Changing a nanobody against the inhibitor of cysteine peptidase

The target is the inhibitor of cysteine peptidase from Arthrobacter: MPVHVITVKSGELFIIELPANPSTGYQWSVVDVPHALELVEEHFTPAITGTTAAGVPAAVGSGGIHTFNFMANGTGEVEIQFDLKRVWESEAIERRKFTVLVS

The starting nanobody binder, numbered sequentially, is: QVQLQESGGGLVQAGGSLRLSCAVSGSTSNILFMDWYRQAPGKQRELVASLFSSGHTDYADSVKGRFTITRDNAKNTVYLQMNSLKPEDTAVYYCHALRFRISFSSGAYDYWGQGTQVTVSS

Co-folded model of the target and the binder:
């Protein structure tokens, strides 16, 4: 499984963009924010969809991108984990981990 | 980038079966979901089946119990097995990949195949 590594300097912002379809009830959430990082903002942007006349596929409806904005406040190596689950469920159906190297 | 190429569509009698294939190539490490969508004439495109990178699957109610999405990692191919086909399943079927991005990444959030026609006759 590939390791996803983000390299950032202390005082910099970075973003992680995760696709989601909240109409299914599945939502991304950050499990824990390590001390060296601060979650500054998060939001959901619905997918940009177009009606096409020629059968070119366009995403329609409730899907989109969940954006997480972080500030790197400390230094060192930390890990962020995101879980995809429905709010009423205890088990995530998908997990993603990112290693953040803050210098 | 990611390229998706569907195959396996065609004409089939009601009650019959078809297996659609979606060959996946390119940079696939950040793909979270592989989906099948369909679009019937005059209707909005609808999600039919999803395959999460974890192996979890989800289906539209209209196809539960009849359609199965699977993956063959050796062939880097996703399949949609469609059984007990009905005329209402007639549509263009699209393979779809969704990926995550991180800062300084380029490229699209999603990629689509060109579509393959499935026609179910009564």
């Amino acid at each position: 499984m590939p390791v996803h590594v983000i390299t950032v300097k202390s005082g910099e912002l970075f973003i992680i963009e995760l696709p989601a379809n909240p109409s299914t009830g599945y939502q991304w959430s950050v499990v824990d924010v390590p001390h060296a990082l601060e979650l500054v903002e998060e939001h959901f942007t619905p997918a940009i969809t177009g009606t096409t006349a020629a059968g070119v596929p366009a995403a329609v409806g409730s899907g989109g991108i969940h954006t997480f904005n972080f500030m790197a406040n400390g230094t060192g190596e930390v890990e962020i984990q995101f879980d995809l689950k429905r709010v009423w469920e205890s088990e995530a159906i998908e997990r993603r981990k990112f290693t953040v190297l803050v210098s | 980038q990611v390229q998706l190429q569907e195959s396996g569509g065609g004409l089939v009698q009601a009650g019959g079966s078809l297996r659609l294939s979606c060959a996946v190539s390119g940079s696939t490490s950040n793909i979270l979901f592989m989906d099948w969508y369909r679009q019937a004439p005059g209707k909005q495109r609808e999600l039919v089946a999803s395959l999460f990178s974890s192996g979890h699957t989800d289906y539209a109610d209209s196809v539960k119990g009849r359609f199965t999405i699977t993956r063959d990692n050796a062939k880097n191919t996703v399949y949609l097995q469609m059984n007990s086909l009905k005329p209402e399943d007639t549509a263009v079927y699209y393979c779809h990949a969704l990926r995550f991005r991180i800062s300084f990444s380029s490229g699209a959030y999603d990629y689509w195949g060109q579509g393959t026609q499935v026609t179910v006759s009564s």

Every structure, gain, loss and tie described here is computed rather than measured.

Q: The starting design is the first template. Its Ile31, in CDR1, only grazes the target's Arg96. How does I31P fare?

A: It comes out behind in the prediction, with no reliable pose. Since Ile31 makes little contact, proline may hurt by distorting the loop.

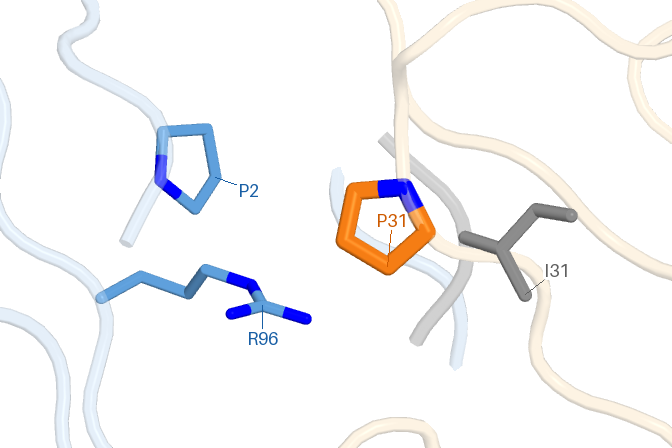
I31P near the target's Pro2 and Arg96, with the old side chain gray, the new one orange and target residues blue. Dashes in these pictures mark polar contacts in a single prediction; the text follows the consensus of the predictions, so the two can differ.

Q: Ser53 in CDR2 hydrogen-bonds to the target's Glu94 and Arg96. What does S53E do?

A: The prediction is about level, and the template stays. Glu53 touches the target's Pro2 and forms a salt bridge with Arg96, but repulsion from Glu94 may cancel the benefit.

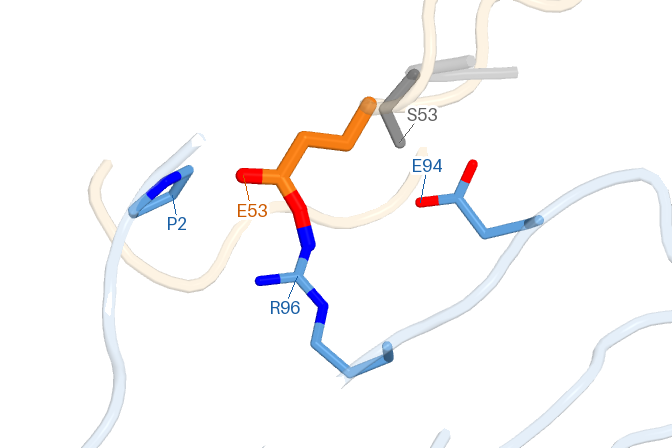
S53E beside the target's Pro2, Glu94 and Arg96.

Q: Leu32 in CDR1 rests against the target's Pro19 and Trp28, while Ser54 in CDR2 hydrogen-bonds to the target's Glu94 and Ile93 backbone. What about L32I with S54G?

A: The pair falls behind and cannot be placed confidently. Altered branching or the lost hydroxyl could be responsible.

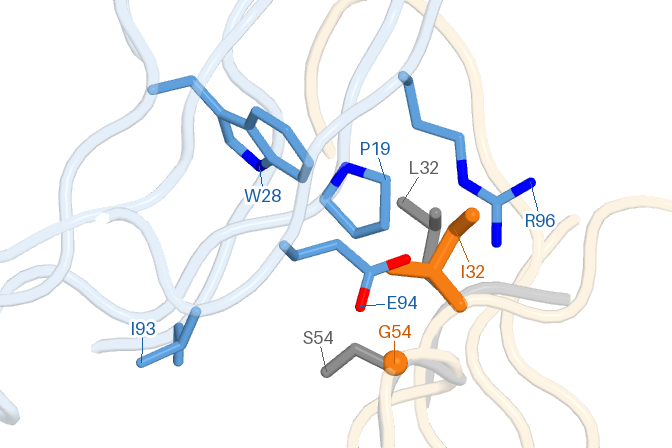
L32I and S54G overlaid on the template's pose, near the target's Pro19, Trp28, Ile93 and Glu94.

Q: In CDR3, Ser103 touches the target's Phe14 and hydrogen-bonds to its Ile15 backbone, while Tyr109 contacts the target's Glu17 and Ile65. How does S103R with Y109W compare?

A: This design comes out behind, its pose uncertain. Either larger side chain might crowd the target's strands.

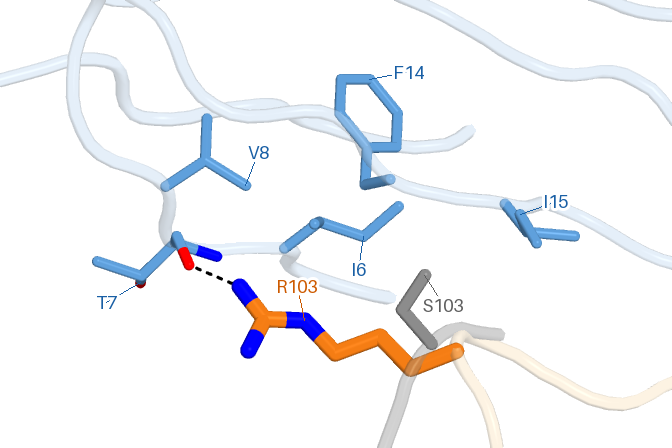
S103R near the target's Ile6, Phe14 and Ile15.

Q: Phe52 in CDR2 lies against the target's Leu84 and Ile93, and Arg101 in CDR3 forms a salt bridge with the target's Glu17. What follows from F52Y with R101Q?

A: The prediction puts it behind, without a dependable pose. Glutamine cannot keep the salt bridge, and tyrosine brings a hydroxyl to a nonpolar patch, so either may contribute.

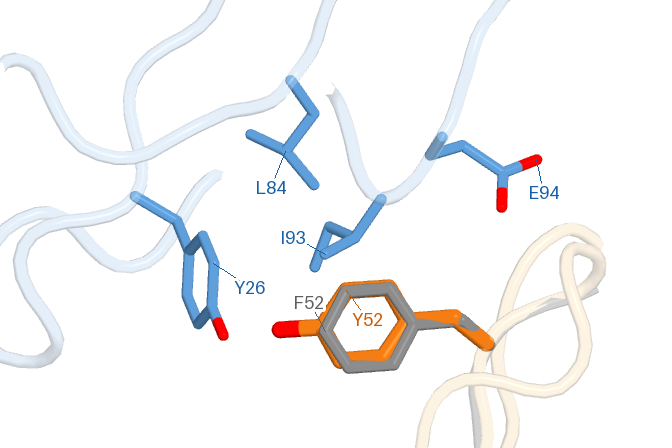
F52Y overlaid on the template's pose, near the target's Tyr26, Leu84 and Ile93.

Q: Leu98 in CDR3 sits against the target's Pro19. What does L98R do?

A: It comes out behind, and its placement is unclear. In this template, the new charge may lack a suitable partner.

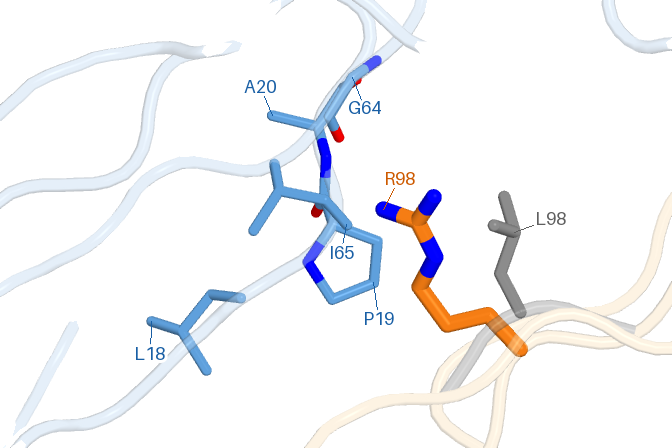
L98R overlaid on the template's pose, near the target's Pro19 and Ala20.

Q: Ser29 in CDR1 brushes the target's Pro2 and His4, and the binder's Ser53 bonds to the target's Glu94 and Arg96. How does S29L with S53I fare?

A: It lands behind, with no trustworthy pose. Losing Ser53's hydrogen bonds is a plausible cause, though Leu29 may also matter.

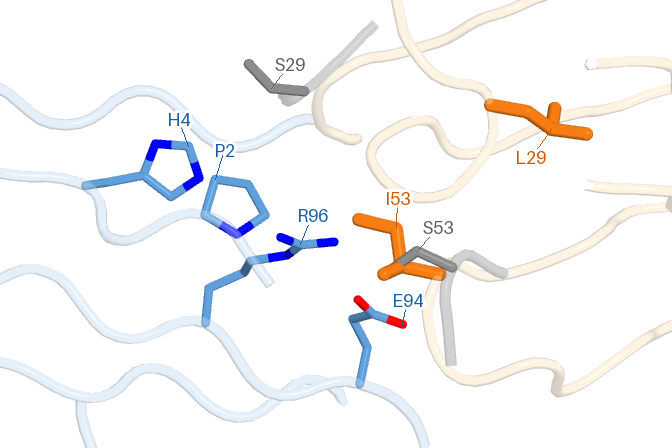
S29L and S53I overlaid on the template's pose, near the target's Pro2, His4, Glu94 and Arg96.

Q: Phe100 in CDR3 nestles among the target's His4, Leu18, Arg96 and Phe98. What happens with F100L?

A: Leucine comes out behind in the prediction. The pose is uncertain, but the smaller side chain probably fills this site less well than the ring.

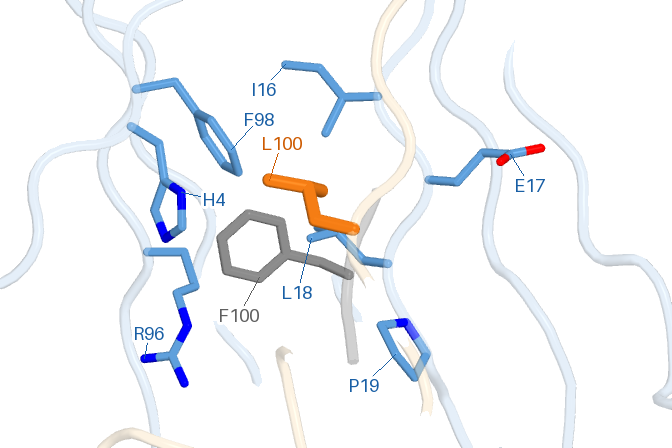
F100L among the target's His4, Leu18, Arg96 and Phe98.

Q: The binder's Ser53 still bonds to the target's Glu94 and Arg96, and its Leu98 touches the target's Pro19. What about S53E and L98R together?

A: The pair comes out far ahead and becomes the template. Glu53 forms a salt bridge with Arg96 despite nearby Glu94, and Arg98 keeps the Pro19 contact. In the binder's framework, Gln44 touches the target's Val60, while Arg45 meets the target's Ala59 and bonds backbone to backbone with Val60. Neither change helps alone, so they appear to cooperate, though the contacts do not show how.

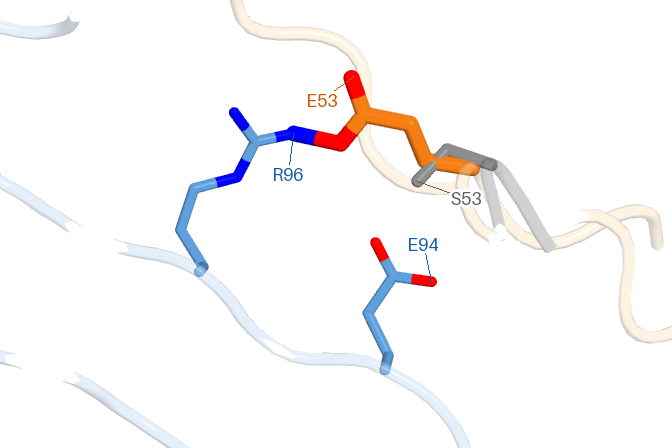
S53E beside the target's Glu94 and Arg96.

Q: The binder's Tyr109 lies against the target's Glu17 and Ile65, hydrogen-bonding to Glu17. How does Y109L compare?

A: It comes out ahead and is carried forward. Leu109 keeps both packing contacts without the hydrogen bond, and the binder's Arg98 now bonds to the target's Asn21. Compact packing seems more useful here than the hydroxyl.

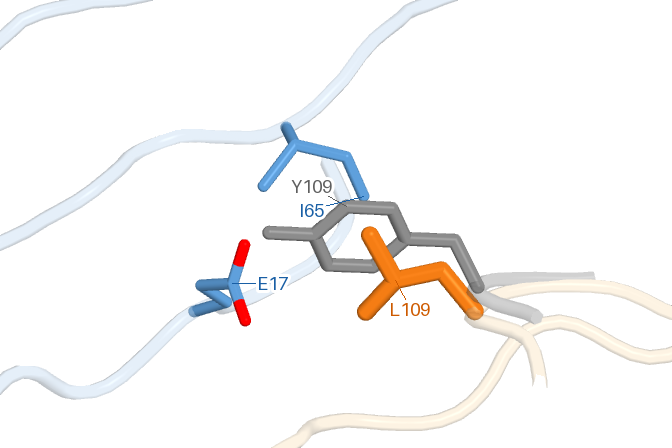
Y109L beside the target's Glu17 and Ile65.

Q: The binder's Leu32 touches the target's Pro19 and Trp28, and its Phe100 sits by the target's Leu18 and Phe98. What does L32E with F100L do?

A: The design falls far behind, with no reliable pose. F100L already hurts in the starting design, and a charge against nonpolar rings probably adds to the cost.

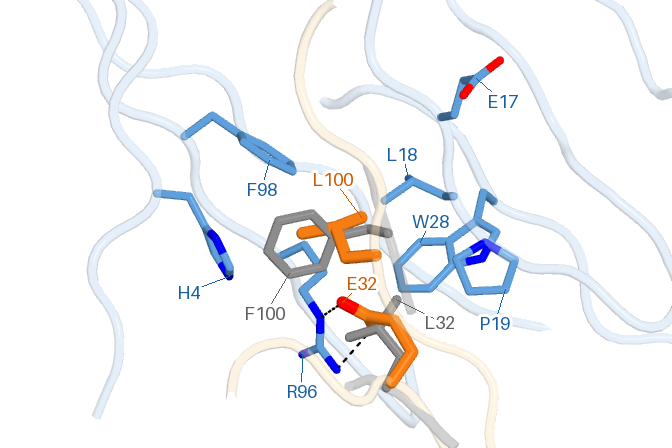
L32E and F100L near the target's Leu18, Pro19, Trp28 and Phe98.

Q: The binder's Phe52 contacts the target's Leu84 and Ile93. What about F52L?

A: The prediction puts it ahead, making it the template. Leu52 keeps both contacts and adds the target's Glu94, while the binder's Phe33 trades Leu84 for the target's Ala20. A smaller side chain may let its neighbours settle better.

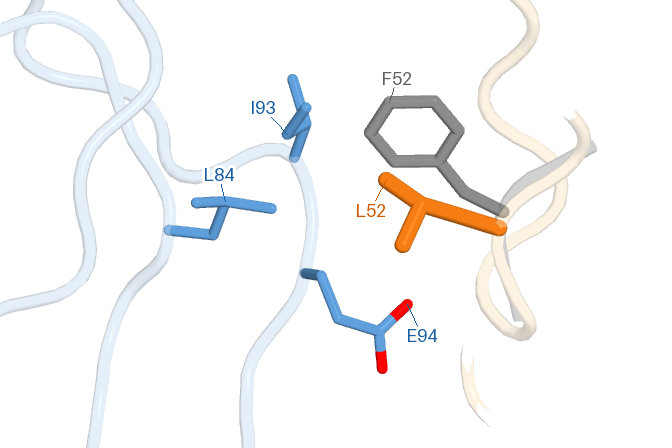
F52L beside the target's Leu84, Ile93 and Glu94.

Q: The binder's Ser103 pairs with the backbone of the target's Ile15, and its Leu109 touches the target's Glu17 and Ile65. How does S103L with L109V fare?

A: It comes out far behind and cannot be placed confidently. Leucine may disturb the backbone pairing, or valine may be too short to pack.

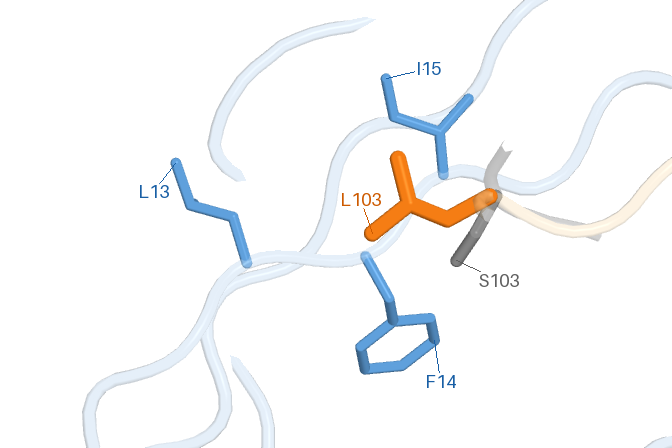
S103L near the target's Leu13, Phe14 and Ile15.

Q: Phe104 in CDR3 has no consistent target contact. What does F104Y do?

A: The result is roughly a tie, and Phe104 stays. Tyrosine only skims the target's Leu13, suggesting a peripheral position.

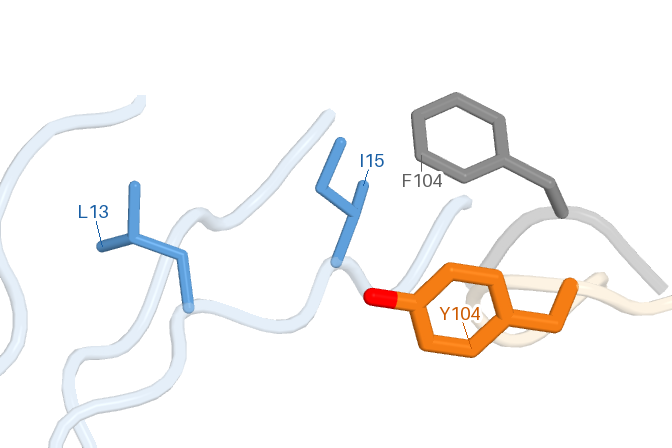
F104Y near the target's Leu13 and Ile15.

Q: The binder's Leu52 touches the target's Leu84, Ile93 and Glu94. How does L52I compare?

A: It comes out about level and is not kept. Ile52 retains only the Glu94 contact, so the contacts do not readily explain the tie.

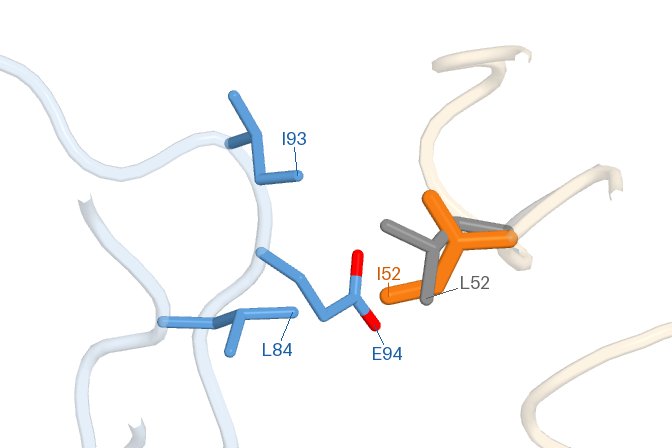
L52I beside the target's Leu84, Ile93 and Glu94.

Q: The binder's Arg98 rests on the target's Pro19 and hydrogen-bonds to Asn21. What happens with R98I?

A: This design drops far behind in the prediction. Ile98 still touches Pro19, but the Asn21 bond goes, as do the contacts of framework Gln44 and Arg45 with the target's Val60. In this template, arginine seems to support the wider interface.

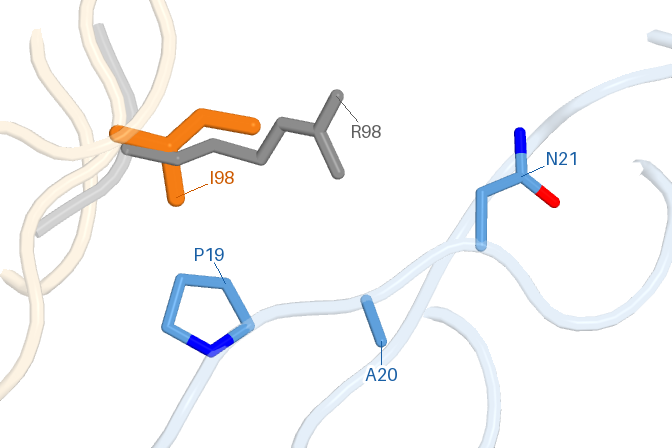
R98I beside the target's Pro19, Ala20 and Asn21.

Q: Arg99 in CDR3 makes only glancing contact with the target's Pro19. What about R99N?

A: The prediction hardly moves, and the template stays. Asn99 also just grazes Pro19, so this charge seems dispensable.

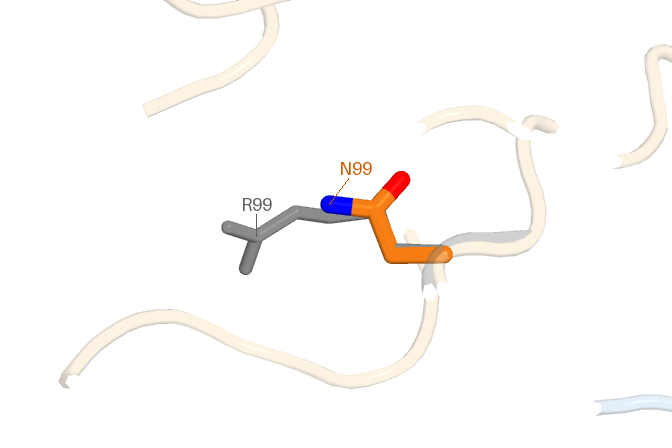
R99N, with no target residue close enough to draw.

Q: The binder's Glu53 now leans on the target's Arg96. How does E53D fare?

A: It comes out about even, and Glu53 stays. Asp53 forms a salt bridge with Arg96 but lies near the target's like-charged Glu94, so the effects may balance.

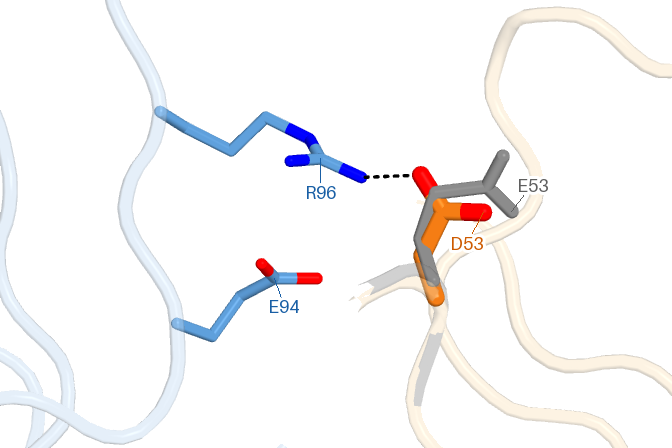
E53D beside the target's Glu94 and Arg96.

Q: The binder's Leu52 contacts the target's Leu84, Ile93 and Glu94, and its Glu53 touches the target's Arg96. What does L52P with E53S do?

A: The pair comes out far behind, its pose uncertain. Proline may deform CDR2, and restoring serine may undo the apparent cooperation with the binder's Arg98.

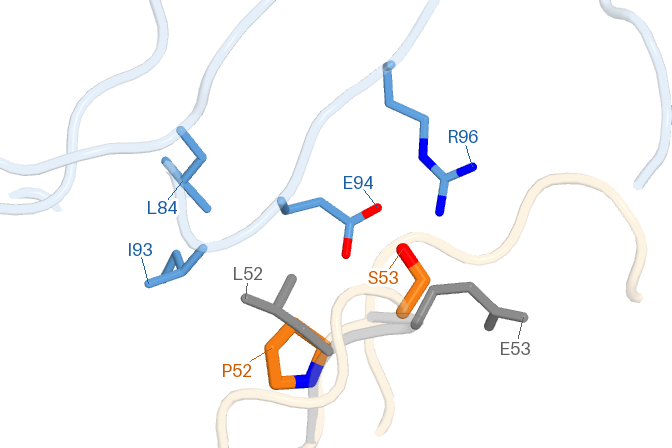
L52P and E53S overlaid on the template's pose, near the target's Leu84, Ile93, Glu94 and Arg96.

The best design, far ahead of the start in the prediction, carries F52L, S53E, L98R and Y109L: QVQLQESGGGLVQAGGSLRLSCAVSGSTSNILFMDWYRQAPGKQRELVASLLESGHTDYADSVKGRFTITRDNAKNTVYLQMNSLKPEDTAVYYCHARRFRISFSSGALDYWGQGTQVTVSS

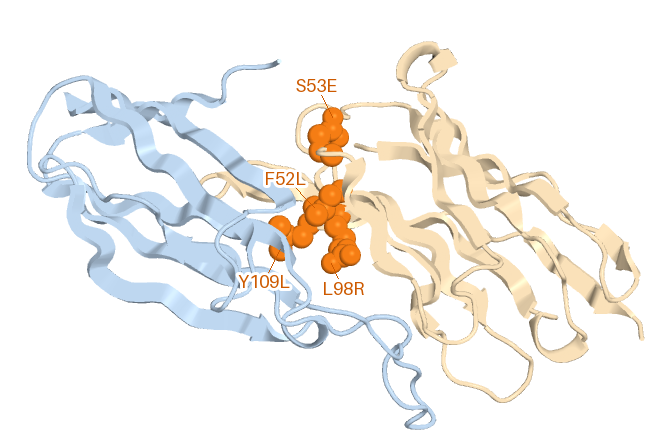
The final complex, with the target pale blue, the binder pale orange and changed side chains as orange spheres.

Against this target, the predictions favor an acidic residue at binder position 53, facing the target's Arg96, together with arginine at 98, reaching the target's Pro19 and Asn21. They prefer leucine to the original aromatic rings at 52 and 109, with isoleucine about as good at 52, but phenylalanine to leucine at 100.

The favored binder also keeps Leu32 against the target's Pro19 and Trp28, Ser54 bonded to the target's Glu94, and the backbones of Arg101 and Ser103 paired with the target's Glu17 and Ile15. These four binder positions change only in pairs, so their individual importance is less certain. The framework adds contacts around the target's Val60, while binder positions 99 and 104 tolerate the changes tried.

The predictions argue against proline at binder position 31 and against separating the partners at 53 and 98. More tentatively, they discourage proline at 52, a charge at 32, a nonpolar side chain at 53 and bulk at 103.